Residue-by-residue changes in a helical minibinder against a plant ACT-like domain

The target is an ACT-like domain-containing protein of the plant bHLH transcription factor type, from Sesamum; the chain shown may be only one domain of it.

Target sequence: MDASLYLYKLRLQVEAIQKYYHYLINHIQEVKVDKVAGTEYILVKVRCKKSEELLVSILEAFEEMNVNVVEAKLGNCDNLFRVEAILHPHHHDIDATILHQALLSLIQTQTHT

The binder is a minibinder of 78 residues, and its starting form is the first working design.

Starting binder sequence: SRAELLARIAEELREDFRAAIRRADEEEMRSILRTGRRLLVEHQSGPILVALAHMRRQFRNFLRRVALGLPPDAGADQ

This is the structural model for those sequences.
């Protein structure tokens, strides 16, 4: 086999693996918002592609919803970003569905392009 | 550990921010917020996120009190 042809085929294999890896990352995005039964606490889990602006945008979404961040855990693996947060509403119960939609929209906006 | 250091820094930021509120020192409040934002982006620390969220809320309350002509530190603990 010609060495140039071998290197070309190897490059194609690497590119295919890279495309599959990016496909998996983009399809394991998750937004989960659950109200803890019998309490006012809200559990939020976000997993998505890492973005410098995302953390601040998530904070701003919480502020718009008038919720306090009681606790948070942040994690990274490659380009995956994970936030787990415990929230408590400041005044009254919030609609977990509205918060979920806001966070989902925010993540989808970060992935357009 | 790095995680323990960042948690301690988060607590120091919160303490410094409370002191800045008591002095009505808006410039220091803004400086601490900039530091917290930079550390959050750079290190992605949960304790820094929590501290920043709390300080940003306190800052909004401070600005609201100033806009309403109320004492800058009134209701900071309420």

The site on the target combines a helix with neighboring strands. The helix offers the apolar residues Leu55, Val56 and Leu59 alongside the acidic Glu52 and Glu63, while the strands add Val69 and Leu74, with Asn68, Glu71 and Asn76 among them. The starting binder meets this surface with its second and third helices and the loop between them. Its Leu40, Leu49 and Leu52 cover target leucines, and its Arg56 and Arg60 form salt bridges with target Glu63. All structures and all verdicts on binding here are computed, not measured, so every outcome below is a forecast.

The first candidate carried Ser45→Ile/Leu52→Ala, one replacement in the loop and one in helix 3. The pair is predicted to weaken binding greatly, so the working design stayed as it was. Leu52 had rested against target Leu59, whereas Ser45 had only a marginal contact with target Leu74. The model could not place the new binder reliably. Alanine offers less apolar surface to Leu59, which may have contributed, but the two replacements cannot be separated.

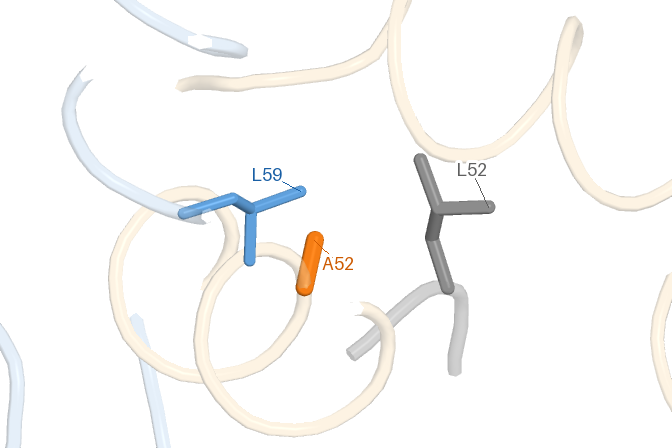
Leu52→Ala beside target Leu59, with the old side chain in gray, the new one in orange and the target residue in blue. Each close-up shows one of several predicted models, with close polar atoms joined by dashes; the text goes by what most predictions agree on, which may be fewer bonds.

The next candidate was Gln44→Pro/Leu49→Phe, at the end of the loop and in helix 3. Together they are predicted to strengthen binding plainly, and both entered the working design. Gln44 had touched target Leu55 and hydrogen-bonded to Asn76; Pro44 gave up that bond but met Leu55 and Phe81. Leu49 had covered target Leu59 and Leu74, and Phe49 reached Phe62, Val69 and Ala72 as well. The larger aromatic side chain probably suits this apolar patch, though the gain belongs to the pair.

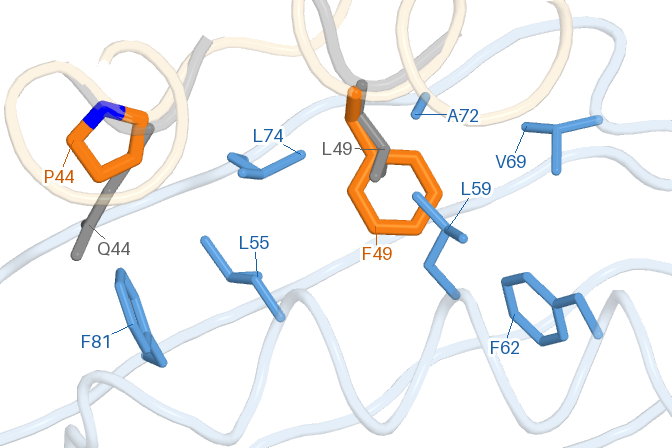
Gln44→Pro and Leu49→Phe, with target Leu55, Leu59, Phe62, Val69, Ala72, Leu74 and Phe81.

Val41→Tyr/Gly46→Phe followed, in helix 2 and at the start of helix 3. The predicted effect is strongly negative, and the working design was kept. Val41 had lain against target Glu52, while Gly46 only grazed Ala72, Lys73 and Leu74. No dependable placement came out of the modeling, so the contacts cannot explain the loss. Exchanging glycine for bulky phenylalanine may have caused crowding, but neither replacement can be blamed alone.

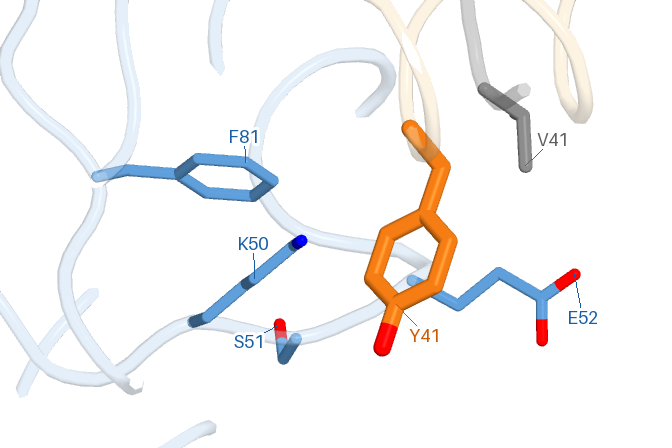
Val41→Tyr near target Lys50, Ser51, Glu52 and Phe81.

In helix 3, Leu52→Ile/Arg60→Val is predicted to be plainly harmful, so it was not carried forward. Ile52 still covered target Leu59, as Leu52 had. Arg60, however, had formed a salt bridge with target Glu63, and Val60 hardly reached that residue. Losing a positive charge opposite an acidic one is a likely part of the cost, although the change at position 52 may have added to it.

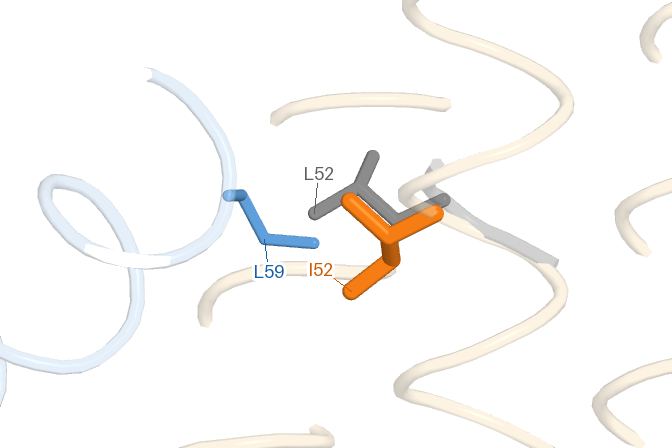
Leu52→Ile beside target Leu59.

The candidate with Phe62→Trp, also in helix 3, is predicted to be essentially harmless, with no clear gain, and the working design did not change. This is the binder's own Phe62, not the target's. Neither the old nor the new side chain held a lasting contact with the target, which fits the flat result. The model did lose the contact between binder Phe49 and target Leu74, without visible consequence.

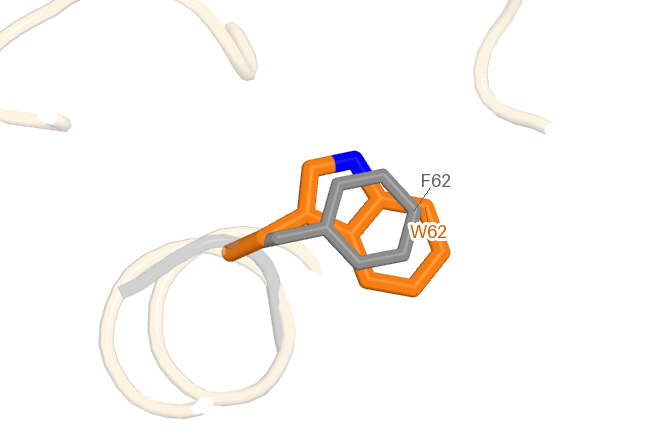
Phe62→Trp on the binder, with no target residue close enough to be drawn.

Attention then moved to helix 2 with Leu40→Phe, which is predicted to weaken binding greatly; leucine was retained. Leu40 had touched target Leu55, and Phe40 touched Leu55, Leu74 and Phe81. Pro44 meanwhile lost Leu55, and Ala53 lost Leu59. More contacts at the replaced position did not bring a better forecast. Phenylalanine may simply be too large here, but the contacts do not settle the matter.

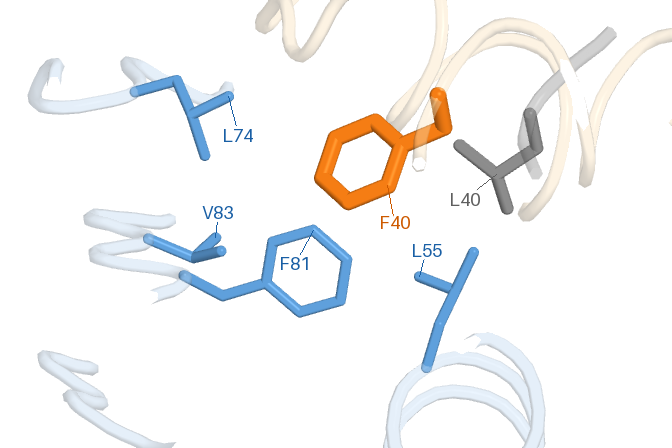
Leu40→Phe near target Leu55, Leu74, Phe81 and Val83.

One position along, Val41→Phe is predicted to be plainly helpful, and Phe41 joined the working design. Val41 had met only target Glu52; Phe41 spread over Lys50, Ser51, Glu52 and Phe81. Nearby, binder Arg37 gained a salt bridge with Glu52 and Leu40 gained Leu74, while Pro44 lost Leu55, Ala53 lost Leu59 and Arg57 lost its hydrogen bond to His90. A larger aromatic surface, able to meet Phe81, is the probable advantage.

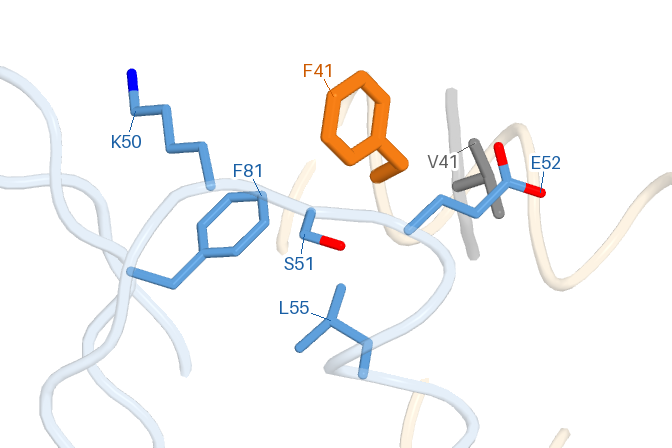
Val41→Phe among target Lys50, Ser51, Glu52, Leu55 and Phe81.

Arg37→Gln, in the same helix, has a predicted effect close to neutral, so the working design kept its arginine. Arg37 had touched target Glu52 and Val56 and formed a salt bridge with Glu52. Gln37 touched the same two residues and replaced the salt bridge with a hydrogen bond. A polar, uncharged side chain can still pair with a glutamate, which may be why little changed.

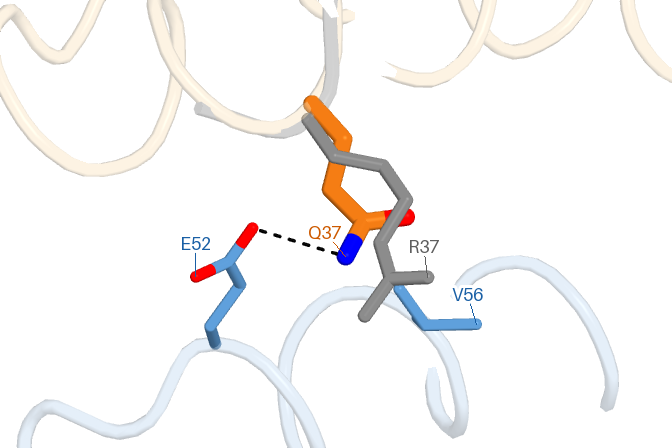
Arg37→Gln facing target Glu52 and Val56.

The same replacement returned with a partner in helix 3, as Arg37→Gln/Leu63→Arg. Again the forecast is of no real difference, and neither was adopted. Gln37 behaved as before, hydrogen-bonding to target Glu52, and position 63 had no lasting target contact with either side chain. Binder Arg57 regained His90 in this model, but that brought no predicted benefit.

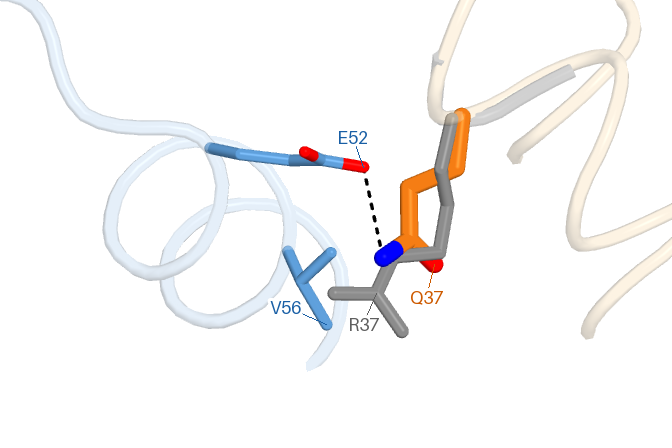
Arg37→Gln, here modeled together with Leu63→Arg, facing target Glu52 and Val56.

Far from the site, in helix 1, Glu11→Arg is predicted to be harmless, and the working design stood. Neither side chain had a steady contact with the target. Even a reversal of charge probably matters little for binding where no target residue is near.

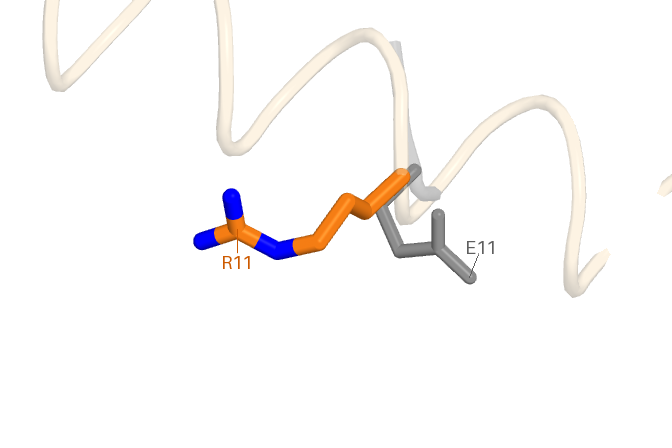
Glu11→Arg in the binder's first helix, with no target residue close enough to be drawn.

Gly75→Ala, in a loop near the end of the binder, likewise makes no notable predicted difference and was not taken up. Glycine and alanine both lacked target contacts, so a neutral forecast is unsurprising.

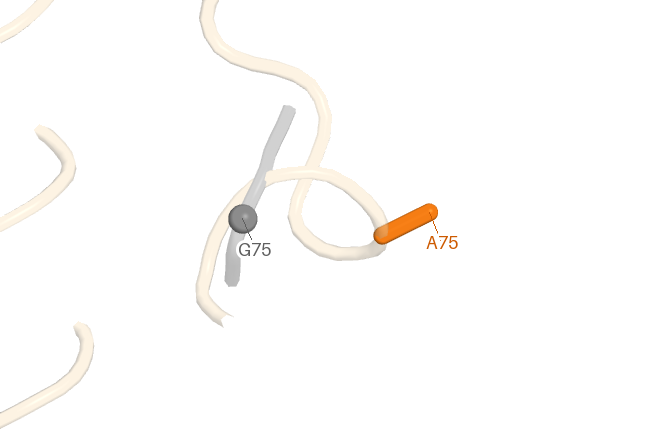
Gly75→Ala near the binder's end, with no target residue close enough to be drawn.

Back in helix 2, Leu40→Thr is predicted to weaken binding plainly, and leucine stayed. Leu40 now covered target Leu55 and Leu74, but Thr40 kept only Leu55. Phe41 also lost Phe81, even as Phe49 gained Leu55 and Pro44 gained Gly75. Threonine is smaller and more polar than leucine, a probable disadvantage between two target leucines.

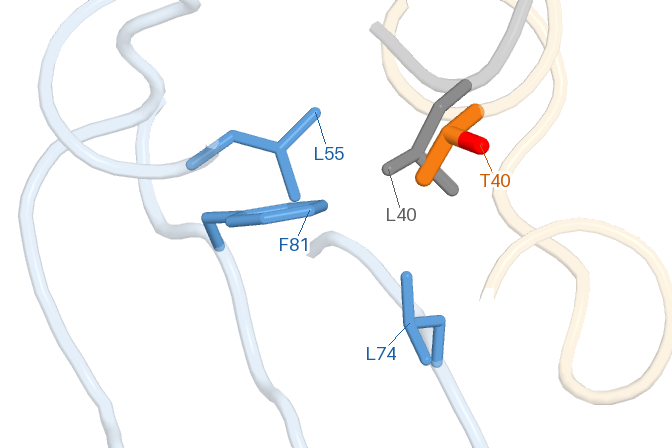
Leu40→Thr near target Leu55, Leu74 and Phe81.

Phe41→Ile/Arg57→Gly paired a replacement in helix 2 with one in helix 3. The predicted effect is plainly negative, and the working design was unchanged. Phe41 had covered target Lys50, Ser51, Glu52 and Phe81, but Ile41 kept only Glu52. Arg57 had hydrogen-bonded to Asn68, and Gly57 made no steady contact. Arg37 also lost its salt bridge with Glu52. The smaller side chain at 41 and the missing polar group at 57 may both have cost something; their shares are unknown.

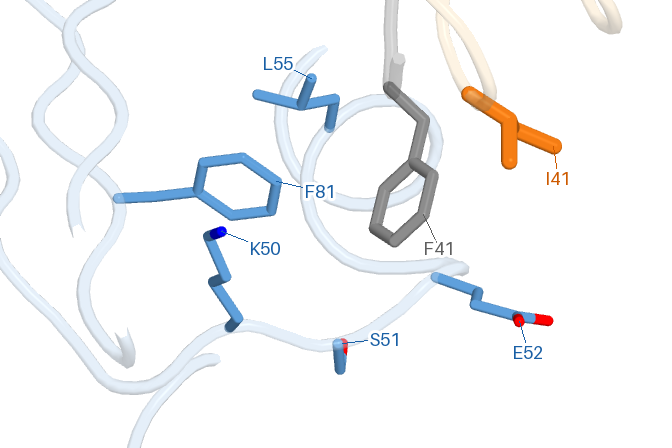
Phe41→Ile near target Lys50, Ser51, Glu52, Leu55 and Phe81.

With Ala53→Pro, in helix 3, binding is predicted to be greatly weakened, so alanine remained. Ala53 had touched target Val69, and Pro53 touched both Val69 and Leu59. The new side chain's own contacts therefore do not account for the loss. Proline generally fits poorly within a helix, which is the likelier reason. Elsewhere, Arg37 lost its contact with Glu52 and Phe41 lost Phe81.

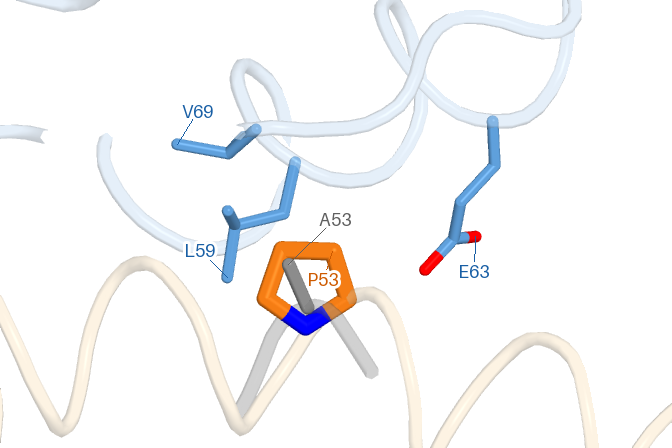
Ala53→Pro near target Leu59, Glu63 and Val69.

Leu40→Lys, returning to helix 2, is predicted to be severely harmful, and the working design kept Leu40. That leucine had covered target Leu55 and Leu74; for the lysine version the model offered no reliable placement. A charged side chain is probably a poor match for two leucines.

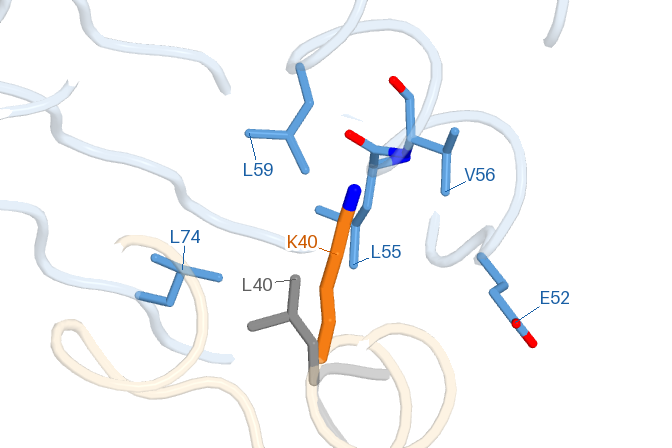
Leu40→Lys near target Glu52, Leu55, Val56, Leu59 and Leu74.

Leu52→Gln, in helix 3, also has a strongly negative predicted effect and was not carried forward. Leu52 had rested on target Leu59, and with glutamine no trustworthy arrangement was found. Placing a polar side chain against an apolar leucine is the plausible fault, and here no second replacement clouds the comparison.

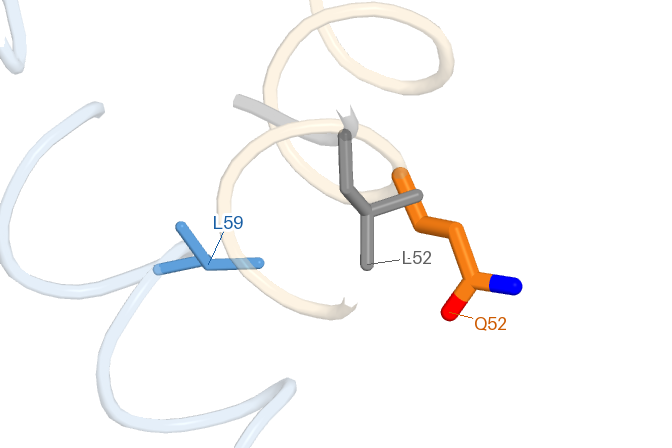
Leu52→Gln beside target Leu59.

The best design overall is therefore the one that carries Gln44→Pro, Leu49→Phe and Val41→Phe. It is predicted to bind far more strongly than the starting binder, and its modeled interface is a confident one.

Final binder sequence: SRAELLARIAEELREDFRAAIRRADEEEMRSILRTGRRLLFEHPSGPIFVALAHMRRQFRNFLRRVALGLPPDAGADQ

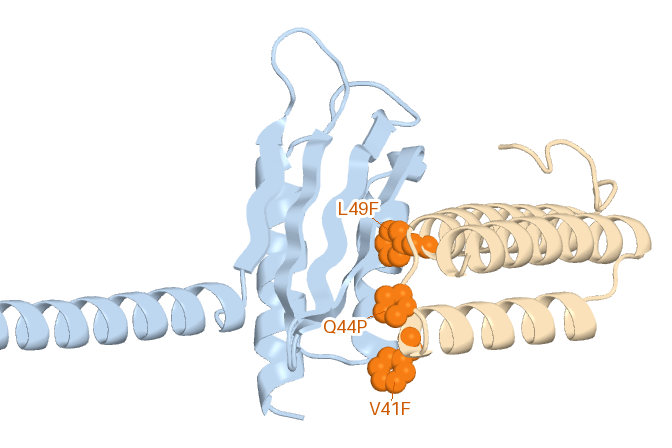
The whole final complex, with the target in pale blue, the binder in pale orange and the side chains that differ from the start as orange spheres.

Taken together, the predictions favor a binder that lays an apolar core over target Leu55, Leu59, Val69, Leu74 and Phe81 and surrounds it with positive charge. Position 40 favors leucine: phenylalanine, threonine and lysine were all forecast to be worse. Position 41 favors phenylalanine over valine; tyrosine and isoleucine fared poorly, but each came with a second replacement. Phenylalanine at 49 and proline at 44 are favored as a pair, their separate shares unknown. Position 52 favors leucine against target Leu59, most clearly over glutamine, since alanine and isoleucine were tried only in company. Alanine suits position 53, where proline should be avoided. Around this core, Arg56 and Arg60 face the acidic Glu60 and Glu63 of the target; keeping them is sensible, though Arg56 was never varied and Arg60 was never varied alone. Position 37 seems to accept either arginine or glutamine opposite Glu52. Replacements out of the target's reach, such as those at 11, 62 and 75, are expected to change little.